Design review of a nanobody against a Yersinia HPt domain-containing protein

Target sequence, possibly one domain of the full protein: MSDSSFNARFYASVRDYLGRIEEMITQGDLATAQKTGHKMLGLCQLFGTPEQVALCEELENARDLSHLQQTLSRFYAQIDNTEV

Starting nanobody (VHH): DVQLVESGGGLVNPGGSLRLSCAASGRTISDDAMGWFRQAPGKEREFVVAIYDDRPFYDAVSLEGRFTISRDNAKNTVYLQINSLRPEDTAVYYCASADLRPLRGGVIPANFDYWGQGTLVTVSS

The site lay mainly on two helical stretches of the target. One carried F6, R9, F10, S13, D16, Y17 and R20, and the other K39, G42, L43, Q45, L46 and F47. In the starting complex, the binder's CDR2 spanned both, while CDR3 rested around target L46 and F47.

All structures and binding effects here were computed, not observed. Residues are numbered sequentially along each chain, without an antibody numbering scheme. Each variant was made from and compared with the template, meaning the best design up to that point.

Variant 1. Binding-wise, the Y52I/D53E variant was predicted to be severely impaired. In CDR2, Y52 had hydrogen-bonded to the backbone of target K39 and lain against G42 and L43, while D53 had bonded to target Y17 and formed a salt bridge with K39. Isoleucine lacks the ring and hydroxyl, and glutamate holds its charge farther out. Either could have spoiled the fit, but the variant could not be placed reliably.

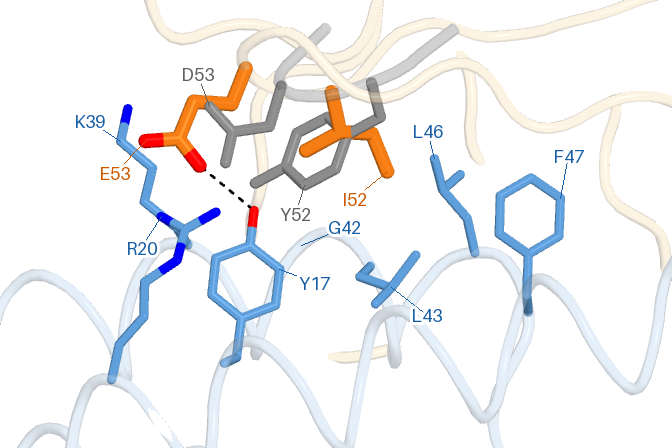
Y52I and D53E near target Y17, K39, G42 and L43, with old side chains in gray, new ones in orange and target residues in blue. In every panel, a dashed line is a polar contact in that particular model; the text goes by what most predictions agree on, which may be fewer bonds.

Variant 2. For the G106R variant, the computed affinity held roughly steady. In CDR3, G106 had grazed target L46, whereas arginine reached target P50 and V53. Binder R55 also gained a hydrogen bond to target S13. The added contact at the edge of the site brought no clear benefit, and the change was not kept.

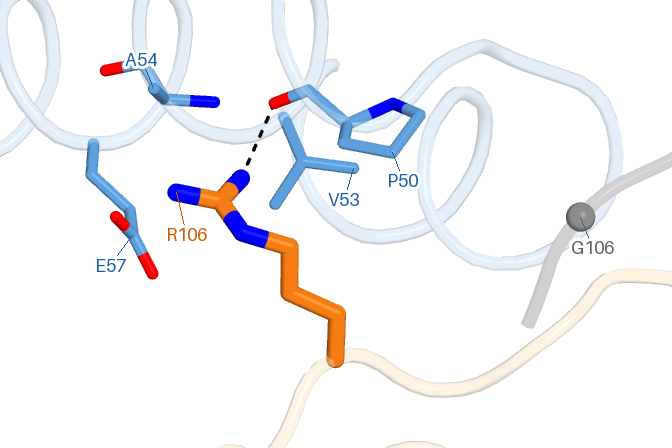
G106R near target P50 and V53, with the old binder overlaid on the new pose.

Variant 3. The predicted verdict on R104Y/F112L was greatly reduced binding. Both positions were in CDR3, where R104 had only brushed target Q45 and F112 had rested against target L46. No dependable complex emerged. The smaller leucine may have weakened that hydrophobic contact or the loop's support, but its effect could not be separated from the tyrosine's.

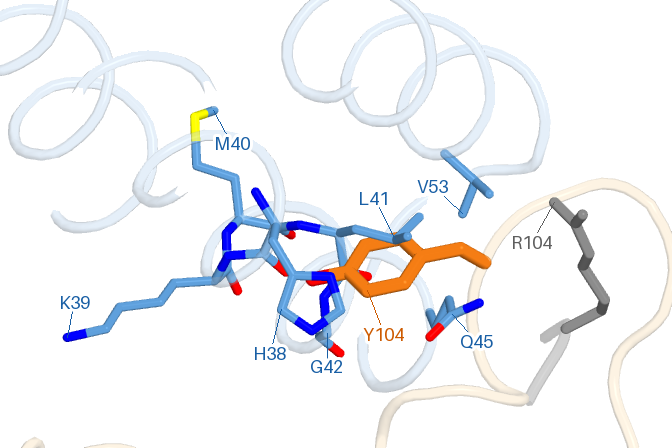
R104Y near target G42, Q45 and V53, with the variant overlaid on the template's pose.

Variant 4. Predicted affinity for the D59N/A110D variant went up. In CDR2, D59 had touched target M1 and made a backbone-to-backbone hydrogen bond with S2. The neutral asparagine also bonded to target S2, and may have been more comfortable near the acidic target D3. Position 110 in CDR3 made no lasting target contact as either residue, though an indirect contribution remained possible. This variant became the template.

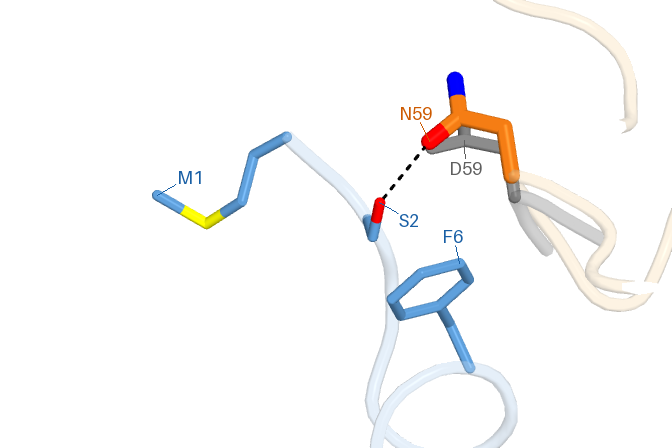
D59N beside target M1, S2 and F6.

Variant 5. In binding terms, the P102L/R104Y variant was predicted to be impaired. In CDR3, the backbone of P102 had hydrogen-bonded to target Q45, but leucine held no contact. Y104 reached target V53, while binder I108 left target F47 and binder N111 lost its bond to the backbone of target L46. Removing a rigid proline or adding a bulky ring may have shifted the loop. The template stayed.

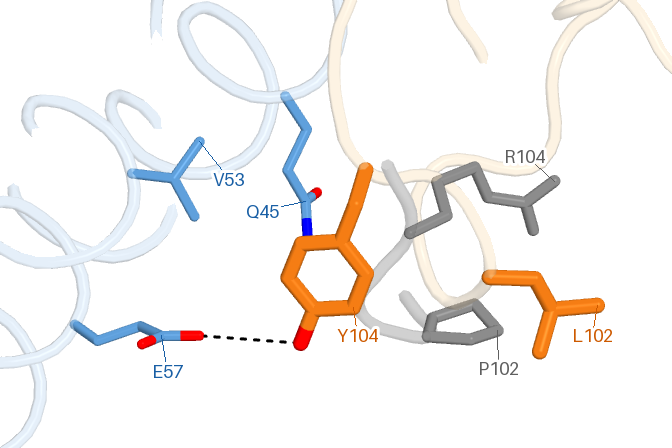
P102L and R104Y near target Q45, V53 and E57.

Variant 6. For the A98G variant, the modelled affinity declined. Neither residue at this position near the start of CDR3 kept contact with the target, and binder F57 actually gained contact with target F10. The contacts therefore did not explain the result. Glycine may have loosened the base of the loop, and alanine was retained.

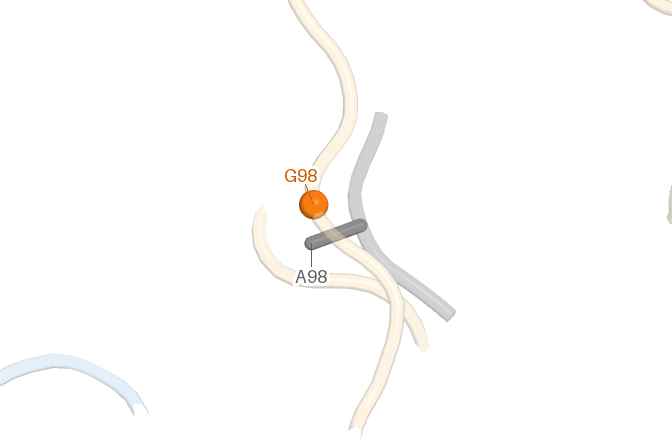
A98G, with no target residue close enough to be drawn.

Variant 7. The computed verdict on A50L/Y58N/R104T was improved binding. In CDR2, A50 had scarcely reached target F47, whereas leucine settled against it, a natural pairing of hydrophobic side chains. N58 skimmed target F6, as tyrosine had, and also R9. In CDR3, T104 gave up arginine's faint contact with target Q45.

Binder V107 gained contact with target F47, and binder F57 lost target S13. The I108 and N111 contacts lost in variant 5 disappeared here too, so they seemed dispensable. L50 was a plausible source of the gain but was never tested alone. All three changes entered the template.

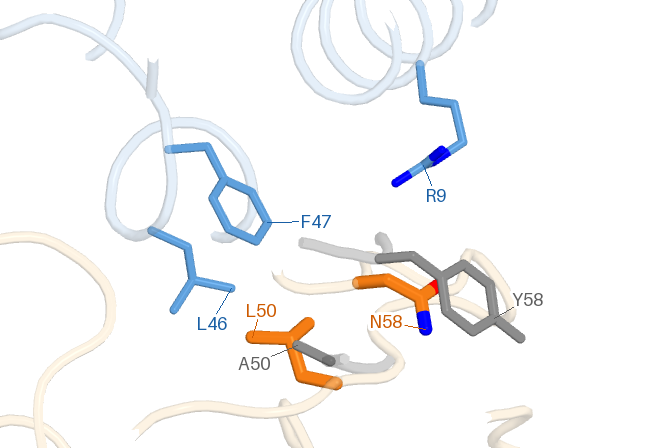
A50L and Y58N near target R9, L46 and F47.

Variant 8. Predicted affinity for the F57S/R101T/L103T variant went down sharply. The ring of F57 in CDR2 had lain among target F6, L43 and F47, while R101 and L103 in CDR3 had only grazed target Q45. No reliable arrangement was found. A small polar serine could hardly cover that hydrophobic patch, making it the leading suspect, although the threonines may have contributed.

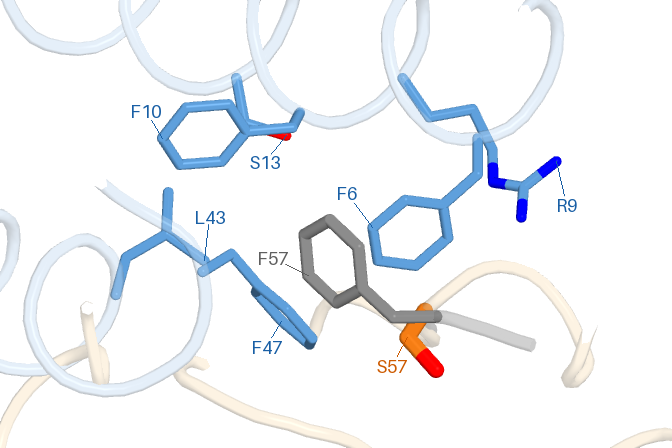
F57S near target F6, F10, L43 and F47, with the variant overlaid on the template's pose.

Variant 9. Binding-wise, the D32L variant was predicted to be improved. This CDR1 position had no persistent target contact before or after. Elsewhere, binder V107 moved from target F47 to F6, and binder D53 lost its salt bridge with target K39. These shifts did not readily explain the gain, which may have come from leucine helping the neighbouring loops settle. The variant became the template.

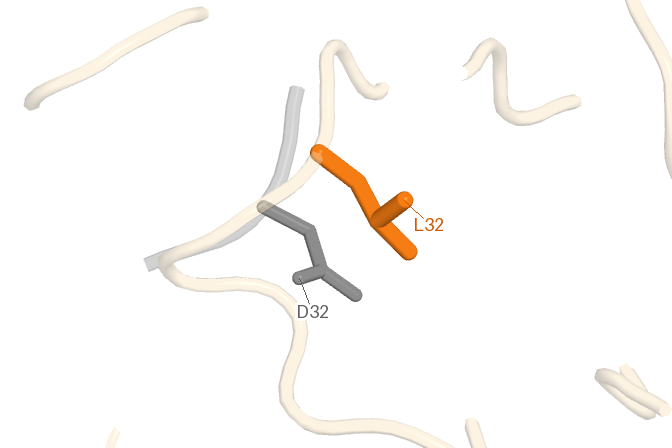
D32L, with no target residue near enough to be shown.

Variant 10. For the P56G variant, the expected affinity declined steeply. In CDR2, P56 had only skimmed target R9. Glycine lost that touch, and its neighbour F57 lost contact with target F10. So large an effect suggested that proline's restricted backbone had helped hold R55 and F57 in position.

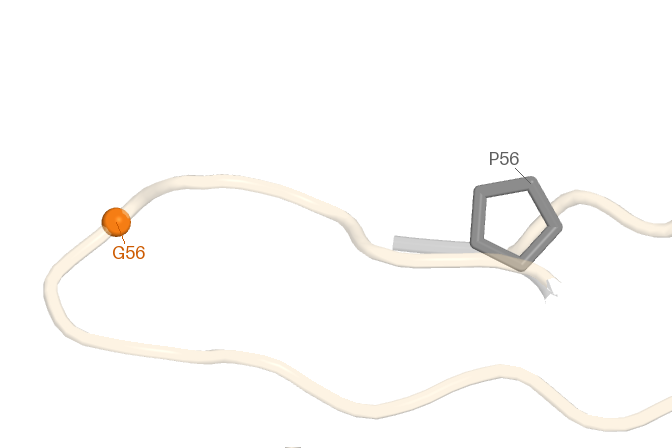
P56G, with the old binder overlaid on the new pose and no target residue close enough to be drawn.

Variant 11. The predicted verdict on N58R/L100F/V107A was much weaker binding. N58 in CDR2 had brushed target F6, while in CDR3 L100 had rested on target L46 and V107 on F6. The new complex was too uncertain to interpret. Arginine may have been repelled by target R9, phenylalanine may have crowded L46, or alanine may have left F6 uncovered.

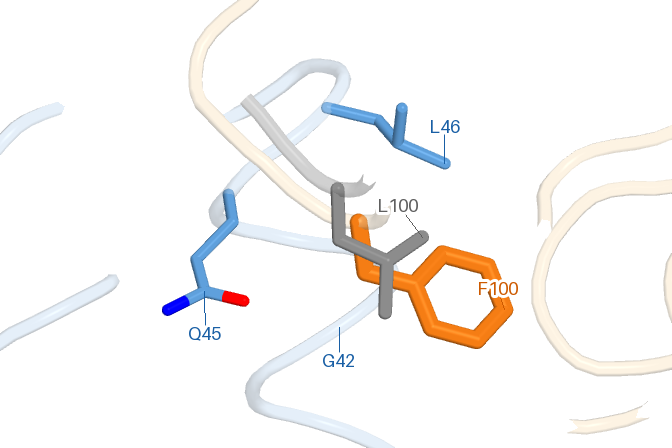
L100F near target G42, Q45 and L46, with the variant overlaid on the template's pose.

Variant 12. Predicted affinity for the D53E/L100I variant went down. In CDR2, glutamate still touched target K39 but lost aspartate's hydrogen bond to target Y17. Binder R55 also lost its bond to Y17, while binder D54 gained a salt bridge with target R20. In CDR3, isoleucine kept contact with target L46 and added G42 and Q45. The new contacts apparently did not offset the losses at Y17, and neither change was kept.

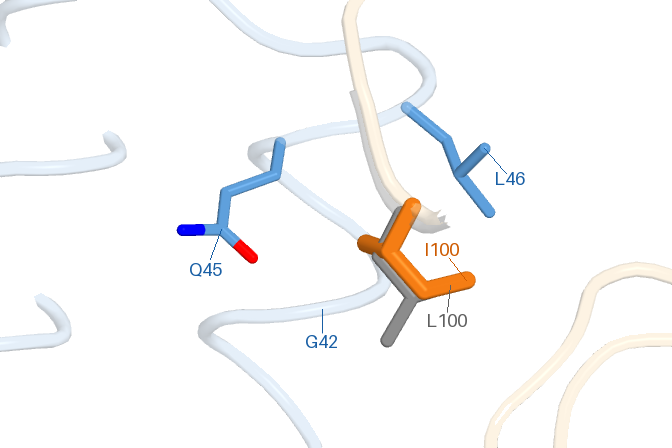
L100I against target G42, Q45 and L46.

Variant 13. In binding terms, the N59D/R101G variant was predicted to be badly impaired. N59 in CDR2 had by then only grazed target M1 and D3, and the restored aspartate hydrogen-bonded to target S2. In CDR3, R101 had brushed target Q45 and L46, whereas glycine bonded to Q45 through its backbone.

However, binder F57 lost target F10, and binder L103 lost target F47, although V107 regained it. A more flexible CDR3 or the returning negative charge may have cost more than the new hydrogen bonds provided.

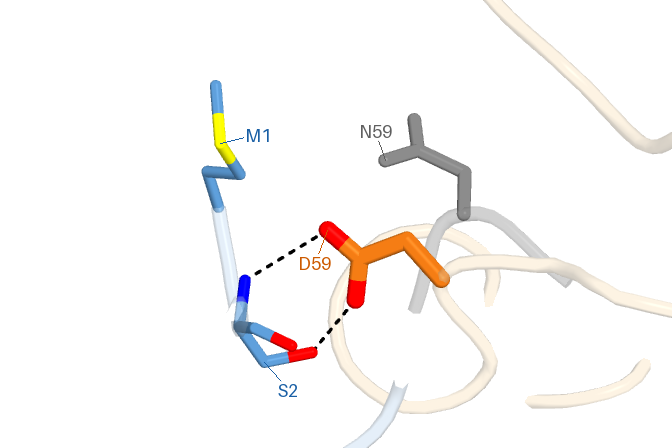
N59D beside target M1 and S2.

Variant 14. For the Y52D/R55K/R101E variant, the computed affinity fell a long way. In CDR2, Y52 had covered target G42, L43 and L46 and bonded to the backbone of K39. R55 had lain along target S13, D16 and Y17, with a salt bridge to D16 and a hydrogen bond to Y17. R101 in CDR3 had been peripheral.

No trustworthy placement emerged. Aspartate would put a charge on a nonpolar surface, lysine lacks arginine's broad hydrogen-bonding group, and glutamate reversed the charge at 101. Their separate costs were unknown.

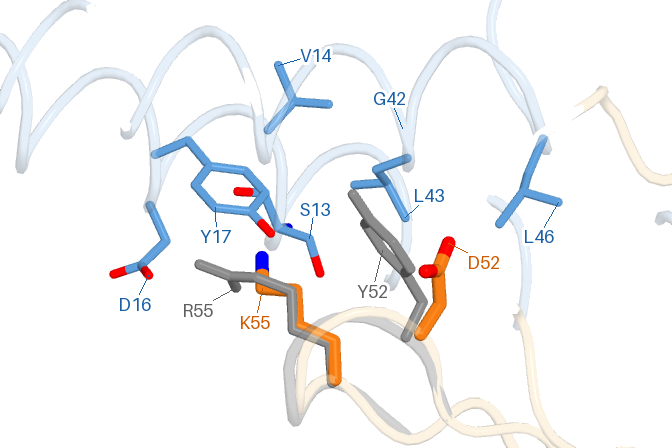
Y52D and R55K near target D16, Y17, G42 and L43, with the variant overlaid on the template's pose.

Variant 15. The modelled verdict on L50F/Y52F/R101Y was greatly reduced binding. Again the complex was uncertain. In CDR2, F50 may have been too large for the space leucine had filled beside target F47, and F52 lacked the hydroxyl that presumably bonded to the backbone of target K39. Y101 added another ring where CDR3 had grazed target Q45 and L46. No single change could be blamed.

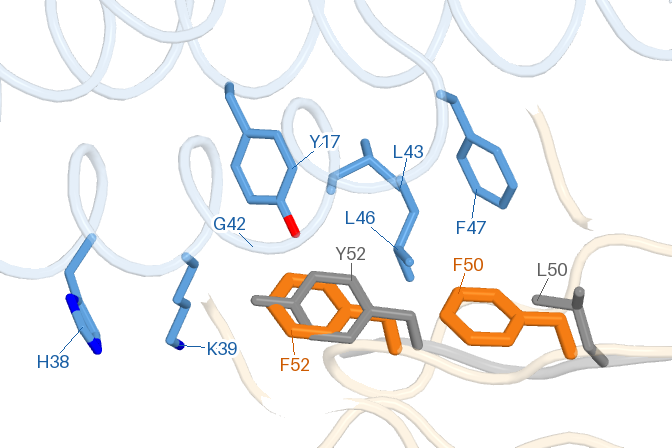
L50F and Y52F near target K39, L43, L46 and F47.

Variant 16. Predicted affinity for the D53E variant went down. As in variant 12, glutamate stayed against target K39, binder positions 53 and 55 both lost their hydrogen bonds to target Y17, and binder D54 paired with target R20. This change alone was thus enough to cause a decline. Since the charge was the same, the extra methylene probably disturbed the geometry around Y17.

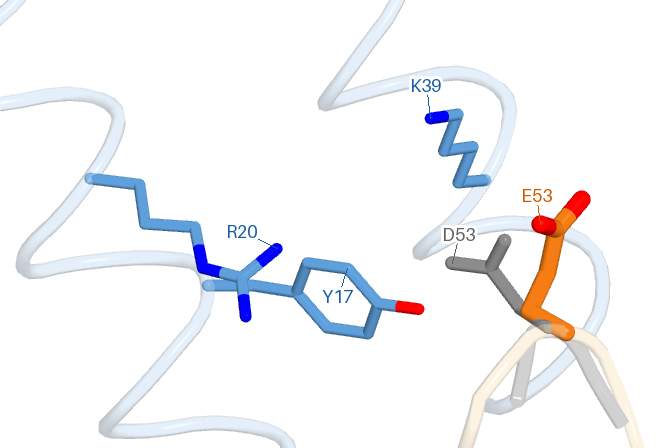
D53E among target Y17, R20 and K39.

Variant 17. Binding-wise, the R55Q/F57Y/N59K variant, altered entirely within CDR2, was predicted to be severely impaired. Glutamine gave up arginine's contacts with target S13, D16 and Y17 and bonded to target R9 instead. Y57 kept most of phenylalanine's contacts and bonded to target S13, but lost F10. K59 only skimmed target D3 and F6.

Binder D53, L103 and V107 also lost target K39, F47 and F6 respectively, with V107 shifting to F47. Losing the salt bridge to target D16 was a likely cost, though it was not isolated.

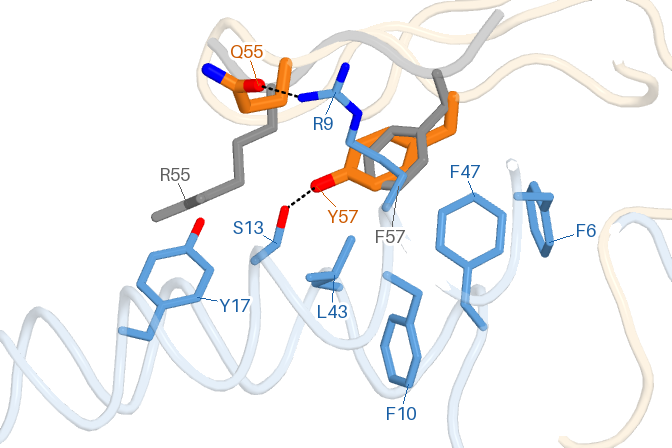
R55Q and F57Y near target R9, F10, S13 and Y17.

The best design was variant 9, which carried D32L, A50L, Y58N, D59N, R104T and A110D. Its interface was modelled with confidence, and it was predicted to bind far better than the start.

Final sequence: DVQLVESGGGLVNPGGSLRLSCAASGRTISDLAMGWFRQAPGKEREFVVLIYDDRPFNNAVSLEGRFTISRDNAKNTVYLQINSLRPEDTAVYYCASADLRPLTGGVIPDNFDYWGQGTLVTVSS

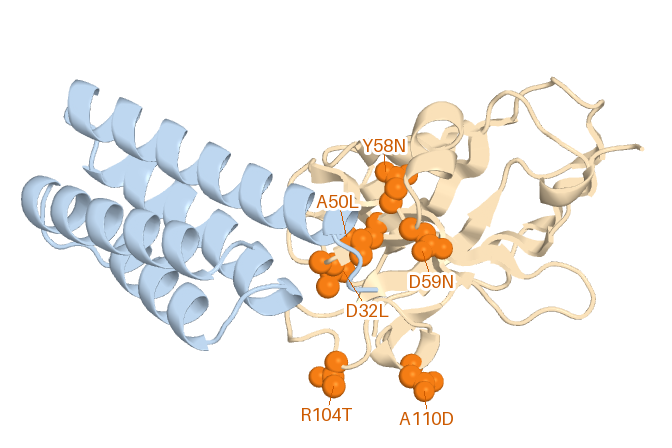
The whole final complex, with the target in pale blue, the binder in pale orange and side chains that differ from the start as orange spheres.

Overall, the predictions favored hydrophobic cover over target F6, F10, L43, L46 and F47. Binder F57 lay at the centre, with L50 on target F47, A33 and L100 on L46, L103 on both, and V107 on F6. Around this patch they favored a tyrosine at binder 52 to bond to the backbone of target K39, a short aspartate at 53 for target Y17, and an arginine at 55 for target D16 and Y17. Of these residues, only D53 was tested alone.

The predictions also favored leucine at binder 32 and the retention of P56 and A98, probably for their effects on loop shape. They argued against glycine at 56 or 98, a longer acid at 53, and combinations that replaced Y52, R55 or F57. Extra peripheral contacts or hydrogen bonds were not enough to improve predicted binding when the central contacts were disturbed.